Engineer: The target is a type II toxin-antitoxin system RelE/ParE family toxin from Salinibacter ruber: MNWTVRFYEDQEWQPAKEFLIEELTNAERSRFVQRMKYLQKKGLQLVAERPDILKKVEGESNLFRLSMTKSQNNPRFLLCAQTGETLIVLHGFKEKSRSDYEGAIEVAAHRRDKLQNP

The starting binder is an antibody Fv: VH: EVQLVESGGGLVQPGGSLRLSCAASGFTLSDARIHWVRQAPGKGLEWVGWIRHDGSSTDYADSVKGRFTISADTSKNTAYLQMNSLRAEDTAVYYCARFPGAPAYWGQGTLVTVSS VL: DIQMTQSPSSLSASVGDRVTITCRASQDVIWLLAWYQQKPGKAPKLLIYSANTLPSGVPSRFSGSGSGTDFTLTISSLQPEDFATYYCQQAVFTPRTFGQGTKVEIK

Here is the predicted structure of the unmutated complex.
């Protein structure tokens, strides 16, 4: 197991962690933990091996969508990669419409850009 | 500078009620969530509950569900813990804590003693 | 609820010693584990979050490691001001749960 996964952080604020712990159920949190284990083991290889779990975001560089089993809140997470086999969980959101997804991409892309141009 | 100051602790009889306050400075409550954590004398830390950063929802430990209510008044930049139907096992120092991503700041604590 | 089990419950050590405290979660909490220091009569203070990250102002002699269910707090060279009780806390599931604490006594 060689990948590090961490939450995006701005001055100790971790918005995706807050989403996980404020907005989701313990069952959904357990699924998130399972997904993190896959990412820690396989990293970006999951894009090829399990596209049902991890997909590249169309039209964006270095942005990936993590999917969960269907559930009450239908949670999704957006991630980017950093050097040293590291994944950053940028943003979590409930996907109920295409506009939710498009809005989430804007937030995640902004955070990715801040990490690349600190 | 972020500060949290608890107040409102004291001696109360079993079955009684008490309201604790957590006054925040150096940040606005609508920007962060407040947790309540308690510590019985000589014991470890126990999470009591929290209020969501926008004030829209709360969650509680099973040991206090139905008896305790967390609220916030953003005009006073203060969170509250309303404790009803108090029991001897609720005797503890009660802390409020703030974290935008981790519990980084704690108040000094206020003692609640539930005793006849 | 997630049980957090610390070991040892207490220890005595001399200034300069390397001290190790362990924490085991009853189920997988990935890297979402915090360590707190609490001195008598004081509120707990965050020492480590996300298993191994030191907040600003925490001395570098403190370090954390682990992921999943098994975690370790290490004090590389114990100082007199490190006399305290240390708690781990899982930060994934509600209710938030803490270990029972480890009391570190100097000499």
């Amino acid at each position: 197991m060689n990948w590090t996964v961490r939450f995006y952080e701005d001055q100790e604020w971790q918005p995706a962690k807050e989403f996980l712990i404020e907005e989701l159920t313990n069952a959904e949190r357990s699924r998130f933990v399972q997904r993190m284990k896959y990412l820690q083991k396989k990293g970006l290889q999951l894009v090829a091996e399990r596209p049902d779990i991890l997909k590249k975001v169309e039209g964006e560089s270095n942005l990936f969508r993590l999917s969960m089993t269907k559930s009450q809140n239908n949670p999704r997470f957006l991630l980017c990669a950093q050097t040293g086999e590291t994944l950053i969980v940028l943003h979590g959101f409930k996907e109920k419409s295409r506009s939710d997804y498009e809005g989430a991409i804007e937030v995640a892309a902004h955070r990715r850009d801040k990490l690349q141009n600190p | 500078e972020v500060q949290l100051v608890e107040s409102g602790g004291g001696l109360v009889q079993p079955g009684g009620s008490l309201r604790l306050s957590c006054a925040a400075s150096g940040f606005t409550l609508s920007d962060a969530r407040i947790h309540w954590v308690r510590q019985a004398p000589g014991k470890g830390l126990e999470w009591v509950g929290w209020i969501r950063h926008d004030g829209s929802s709360t969650d509680y430990a099973d040991s206090v569900k139905g008896r305790f209510t967390i609220s916030a008044d953003t005009s006073k930049n203060t969170a509250y813990l309303q404790m009803n139907s108090l029991r001897a096992e609720d005797t503890a120092v009660y802390y409020c804590a703030r974290f935008p991503g981790a519990p980084a700041y704690w108040g000094q604590g206020t003692l609640v003693t539930v005793s006849s | 609820d997630i049980q957090m089990t610390q070991s040892p419950s207490s220890l005595s050590a001399s200034v300069g010693d390397r001290v190790t405290i362990t924490c085991r979660a009853s189920q997988d909490v990935i890297w979402l584990l915090a360590w707190y220091q609490q001195k008598p009569g004081k509120a707990p203070k965050l020492l480590i979050y996300s298993a191994n990250t030191l907040p600003s102002g925490v001395p570098s002699r403190f370090s954390g490691s682990g992921s999943g269910t098994d975690f370790t707090l290490t004090i590389s060279s114990l100082q007199p001001e490190d006399f305290a009780t240390y708690y781990c806390q899982q930060a994934v599931f509600t209710p938030r749960t803490f270990g029972q604490g480890t009391k570190v006594e100097i000499k």

Where do they meet?

Analyst: VL covers a largely helical surface including I21, R29, F32, V33 and M36, plus a strand carrying V5 and F7. VH faces acidic E22 and E23. Binder residues carry a VH or VL prefix, target residues have none, and numbering is sequential along each chain. All structures and binding effects here come from computational prediction, not laboratory measurement.

Engineer: How does VL V92L affect the thermodynamic favourability of binding?

Analyst: It is predicted to go up. In CDR-L3, valine only grazes I21, R29 and V33, whereas leucine rests against L20 and R29. Its extra carbon probably helps fill that space, although VH H53 loses a hydrogen bond to E22. This mutant becomes the running best.

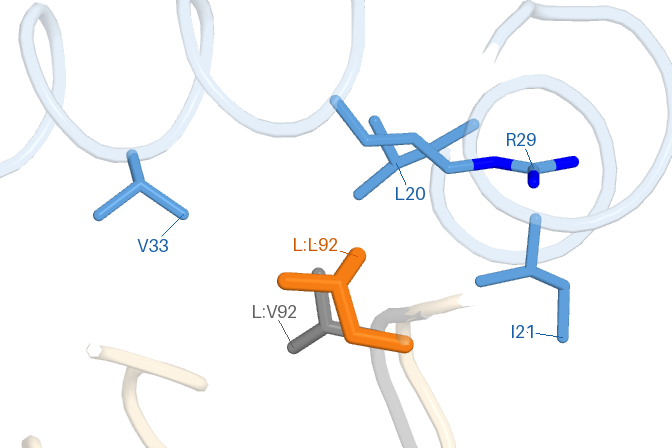
VL V92L is shown near L20, I21, R29 and V33, with the old side chain gray, the new one orange and target residues blue. Throughout, dashed lines are the polar contacts of just the one model drawn; the description keeps to bonds found in a majority of the models.

Engineer: Does the VL D28S mutant still hold onto the target as well?

Analyst: Yes, about as well in the prediction. This CDR-L1 aspartate touches V33 and forms a salt bridge with K37, while serine merely brushes V33. VH P100 also loses contact with I21. The bridge appears dispensable, and the running best stands.

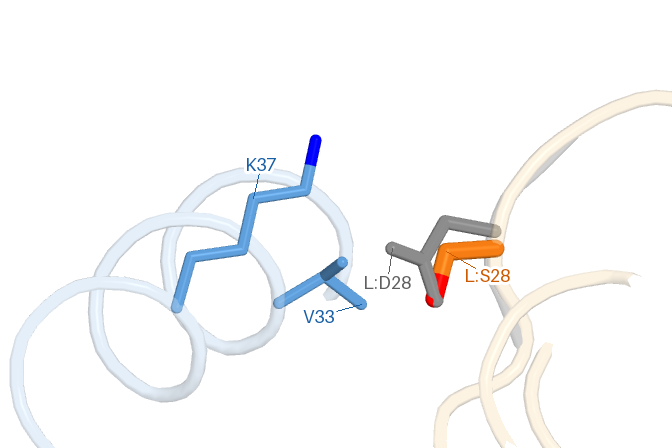
VL D28S is shown with target V33 and K37.

Engineer: Is binding preserved, improved or reduced following VL F93S?

Analyst: Predicted binding is greatly reduced. The CDR-L3 phenylalanine lies across N26, R29 and S30, and with serine the binder cannot be placed reliably. That suggests the ring is an anchor that a small polar group cannot replace. Phenylalanine stays.

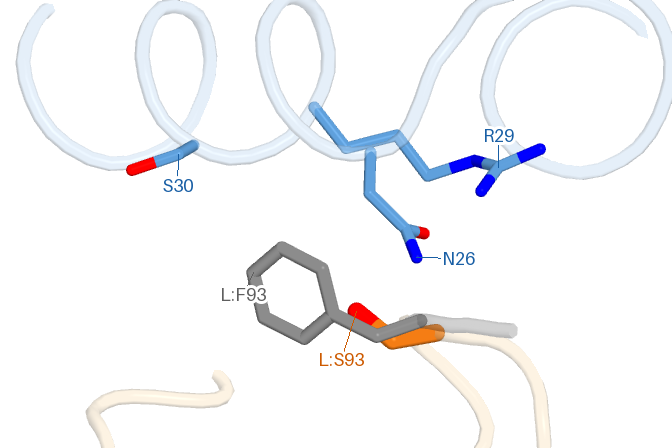
VL F93S is shown with target N26, R29 and S30.

Engineer: With VH R33L and VH P100F, would the binder lose its grip?

Analyst: No, its modelled grip stays about the same. In CDR-H1, leucine keeps arginine's contact with E22 but cannot form its salt bridge. VH R52 gains a bridge to E22, which may compensate. In CDR-H3, proline touches I21, while phenylalanine finds no lasting partner. Neither mutation is kept.

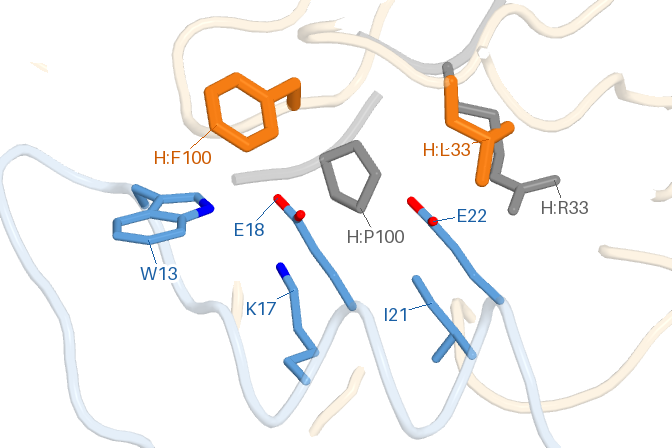
VH R33L and VH P100F are shown with target W13, K17, E18, I21 and E22.

Engineer: What is the impact of VH G101N with VL L32I on binding strength?

Analyst: Computed binding strength increases. In CDR-L1, isoleucine retains leucine's contacts with F7 and K17 and adds I21, so its different branching may suit this largely nonpolar patch. In CDR-H3, glycine skims K17, and asparagine skims both K17 and E18. VL T94 loses its hydrogen bond to R29. Neither mutation can be credited alone, and both enter the running best.

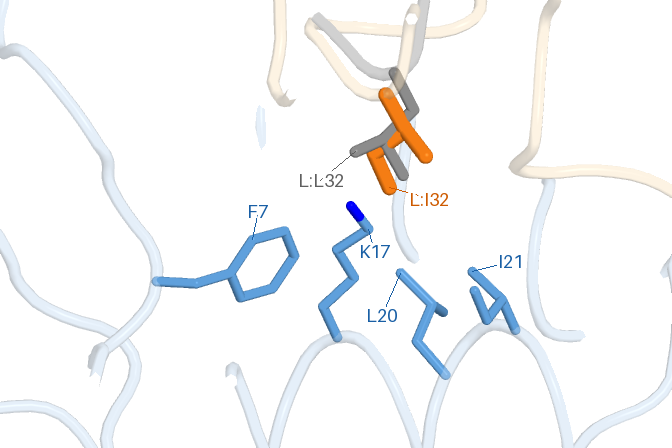
VL L32I is shown with target F7, K17, L20 and I21.

Engineer: What would you expect from VL I32P?

Analyst: Expect much weaker binding. Isoleucine's packing against F7, K17 and I21 dwindles to a faint touch on F7. Proline has less reach and restricts the backbone, so it may both leave a gap and distort the loop. Isoleucine stays.

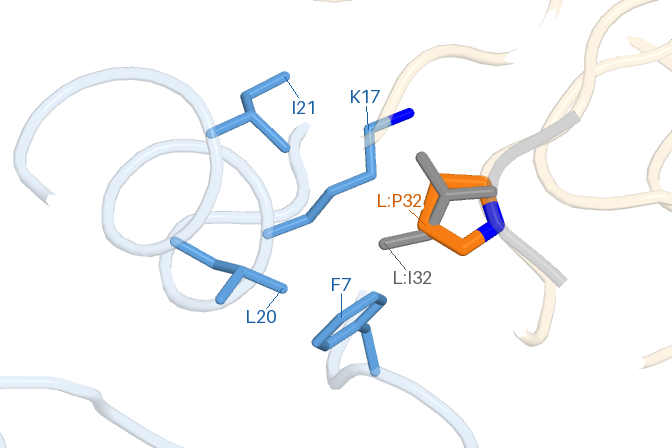
VL I32P is shown with target F7, K17, L20 and I21.

Engineer: How does VH R52K affect how favourable binding is?

Analyst: It is essentially unaffected in the model. Lysine in CDR-H2 forms a salt bridge with E23 just as arginine does, so either positive side chain seems to serve. The running best keeps arginine.

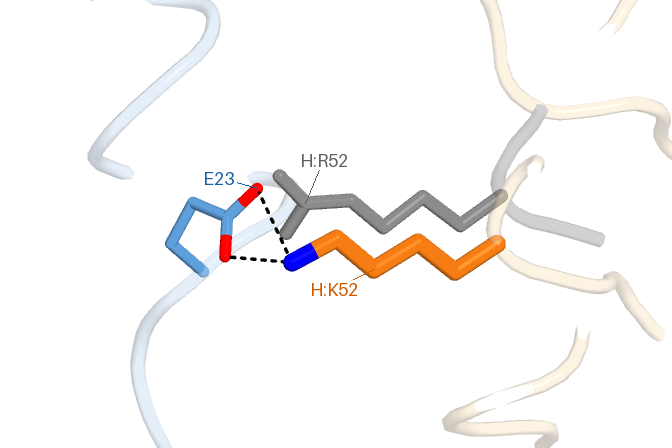
VH R52K is shown with target E23.

Engineer: Does a mutant with VH G55L and VL T53S hold on as well as before?

Analyst: Yes, it is predicted to hold about equally well. These positions, in CDR-H2 and CDR-L2, make no consistent target contact before or after, which probably explains their tolerance. Neither mutation is carried forward.

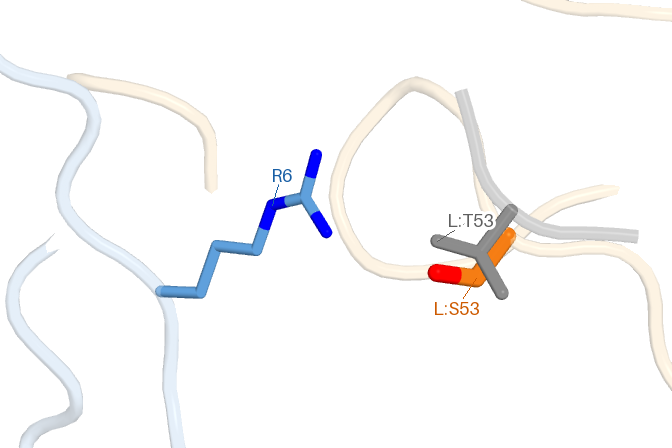
VL T53S is shown with target R6.

Engineer: Does VL F93Y preserve, improve or reduce binding?

Analyst: Predicted binding is preserved. Tyrosine covers N26, R29 and S30 as phenylalanine does. Set beside the serine mutant, this points to the ring as the useful feature, with no evident benefit from the hydroxyl. The running best is unchanged.

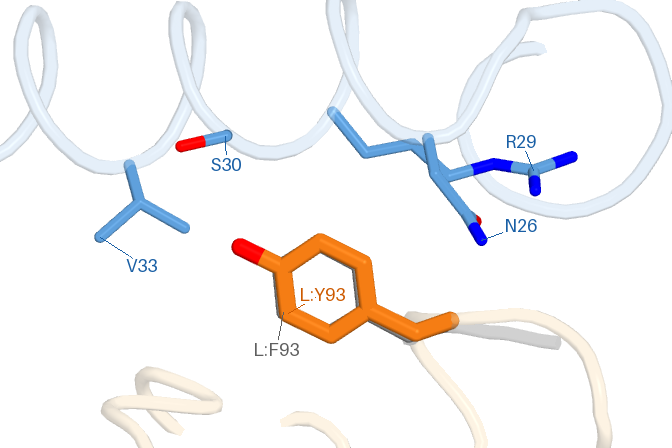
VL F93Y is shown with target N26, R29, S30 and V33.

Engineer: Would VL W31D loosen the grip?

Analyst: No, the expected grip is much the same. This CDR-L1 tryptophan lies against V5, F7 and M36, while aspartate instead forms a salt bridge with K17. VL I32 also loses F7, and VL Y49 loses its packing and hydrogen bond with E9. The new charge pair may offset those losses, but the mutation is not adopted.

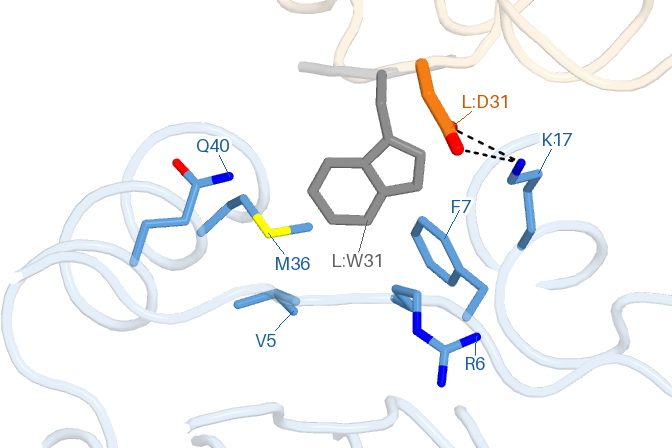
VL W31D is shown with target V5, R6, F7, K17, M36 and Q40.

Engineer: What does VL I30L do to binding strength?

Analyst: Computed strength is about unchanged. Both isomers nestle against F32, V33 and M36 from CDR-L1, although VL W31 loses contact with M36 in the mutant. This hydrophobic patch seems to accept either shape. Isoleucine remains.

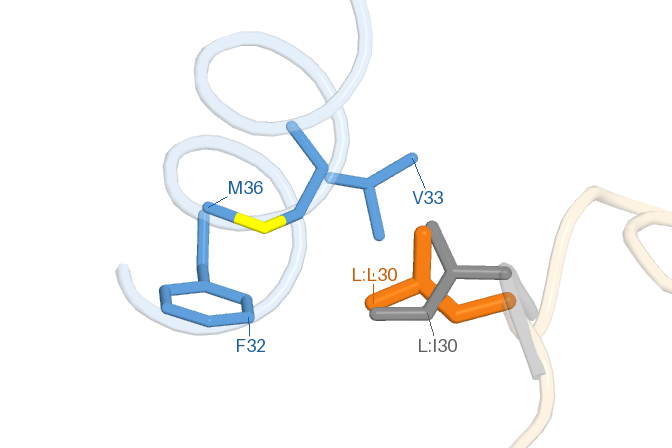
VL I30L is shown with target F32, V33 and M36.

Engineer: What would you expect from VL I30L and VL F93Y together?

Analyst: Expect roughly unchanged binding. Leucine keeps F32, V33 and M36, tyrosine keeps N26, R29 and S30, and VL W31 again loses M36. Pairing these conservative mutations reveals no added benefit, so neither is kept.

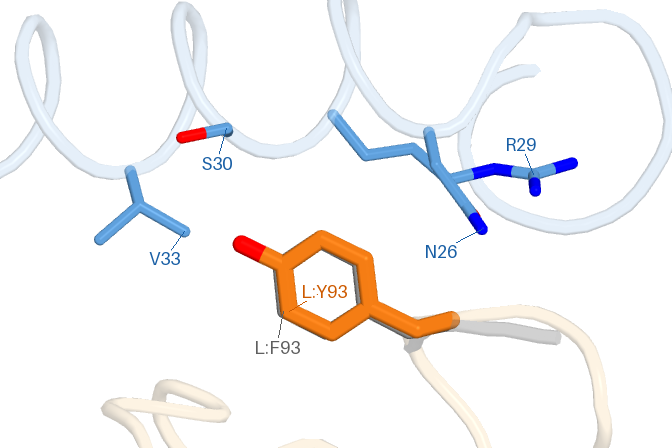
VL F93Y is shown with target N26, R29, S30 and V33.

Engineer: How does the favourability of binding respond to VL T94L?

Analyst: It hardly moves in the prediction. This CDR-L3 position hydrogen-bonds to N26 through its backbone, so leucine preserves that bond while adding packing against R29. Meanwhile, VH R33 loses its salt bridge to E23 and VL Y49 loses contact with E12. Gains and losses may cancel, and threonine stays.

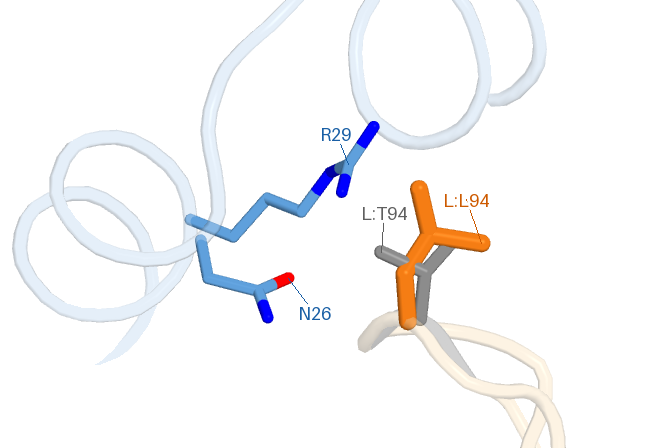
VL T94L is shown with target N26 and R29.

Engineer: Does the binder hold on as well with both VL I30L and VL T94L?

Analyst: Yes, about as well, as modelled. VL L30 keeps the contacts with F32, V33 and M36, while VL L94 retains the backbone bond to N26 and leans on R29. That extra contact again brings no clear gain, and the running best stands.

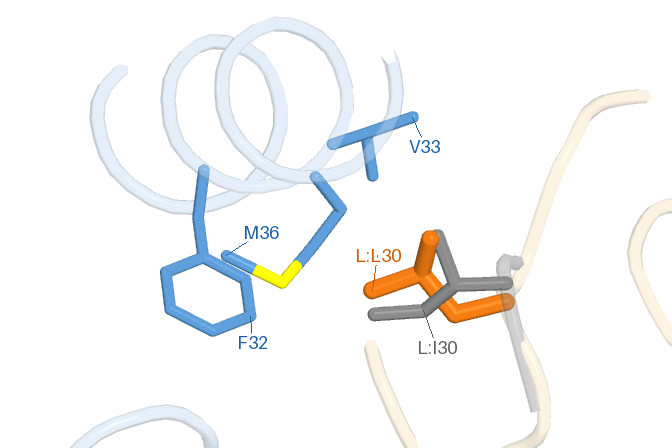
VL I30L is shown with target F32, V33 and M36.

Engineer: Is binding preserved, improved or reduced by VL W31D with VL R96W?

Analyst: It is predicted to be preserved. Aspartate again trades packing against V5, F7 and M36 for a salt bridge with K17. In CDR-L3, arginine's hydrogen bond to the I21 backbone disappears, and the new tryptophan makes no stable contact. VL I32 and VL Y49 also lose their packing against F7 and E9, respectively. The contacts do not readily explain why so much loss is tolerated. Neither mutation is retained.

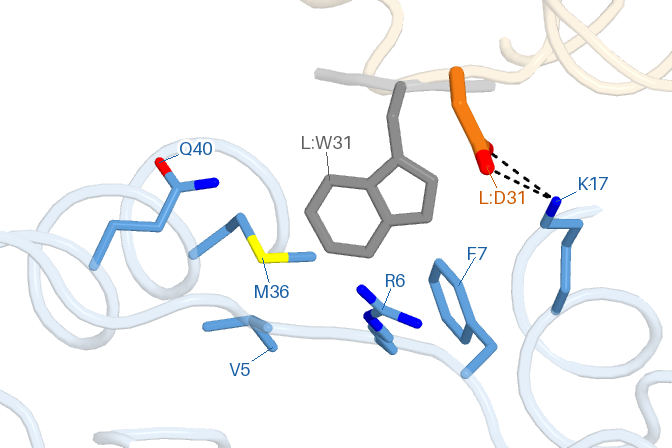
VL W31D is shown with target V5, R6, F7, K17, M36 and Q40.

Engineer: Would the VL T94V mutant lose grip?

Analyst: No, its predicted grip stays about level. Valine resembles threonine in shape but lacks the hydroxyl, which the backbone bond to N26 does not need. VH R33 loses its salt bridges to E22 and E23 at no apparent cost. The running best keeps threonine.

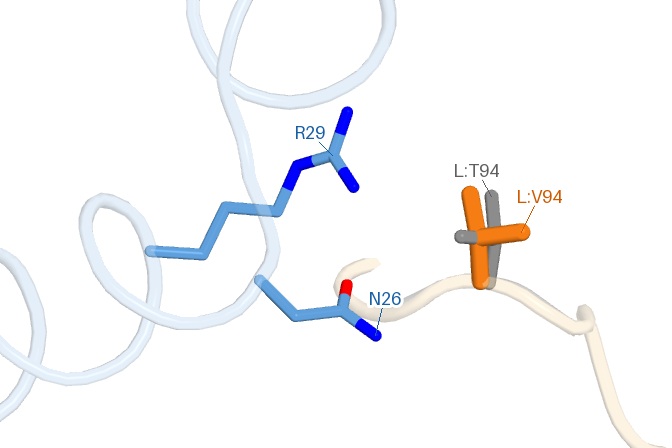
VL T94V is shown with target N26 and R29.

Engineer: Which design is best overall?

Analyst: The one carrying VL V92L, VL L32I and VH G101N. It is predicted to bind better than the starting design, and its interface is modelled with confidence.

Its sequence is: VH: EVQLVESGGGLVQPGGSLRLSCAASGFTLSDARIHWVRQAPGKGLEWVGWIRHDGSSTDYADSVKGRFTISADTSKNTAYLQMNSLRAEDTAVYYCARFPNAPAYWGQGTLVTVSS VL: DIQMTQSPSSLSASVGDRVTITCRASQDVIWILAWYQQKPGKAPKLLIYSANTLPSGVPSRFSGSGSGTDFTLTISSLQPEDFATYYCQQALFTPRTFGQGTKVEIK

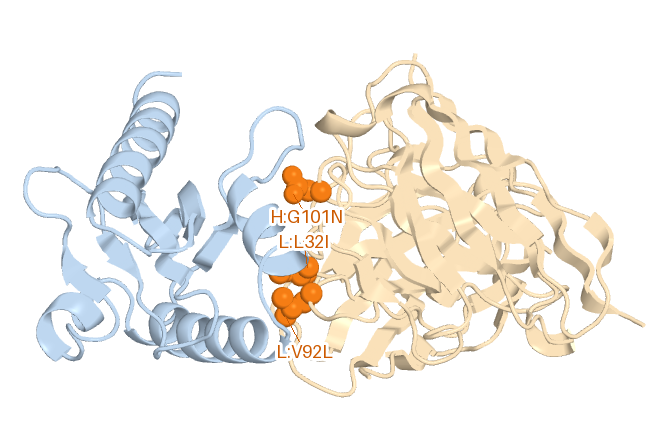
The whole final complex is shown with the target pale blue, the binder pale orange and side chains that differ from the start as orange spheres.

Engineer: What does this target want from a binder?

Analyst: The predictions favour close nonpolar packing from CDR-L1 and CDR-L3. That means an aromatic ring at VL 93 across N26, R29 and S30, and leucine at VL 92 against L20 and R29. They also favour isoleucine at VL 32 against F7, K17 and I21, though its gain appears only together with VH N101. At VL 30, either isoleucine or leucine suits the patch of F32, V33 and M36.

Around that core there is more freedom. VH R33 and VH R52 offer positive charge to E22 and E23, yet the salt bridges from VH R33 and VL D28 each appear expendable. VL 31 accepts tryptophan or aspartate, and VL 94 keeps its backbone bond with threonine, leucine or valine. What the predictions argue against is shrinking the VL 93 ring to a small polar side chain or putting proline at VL 32.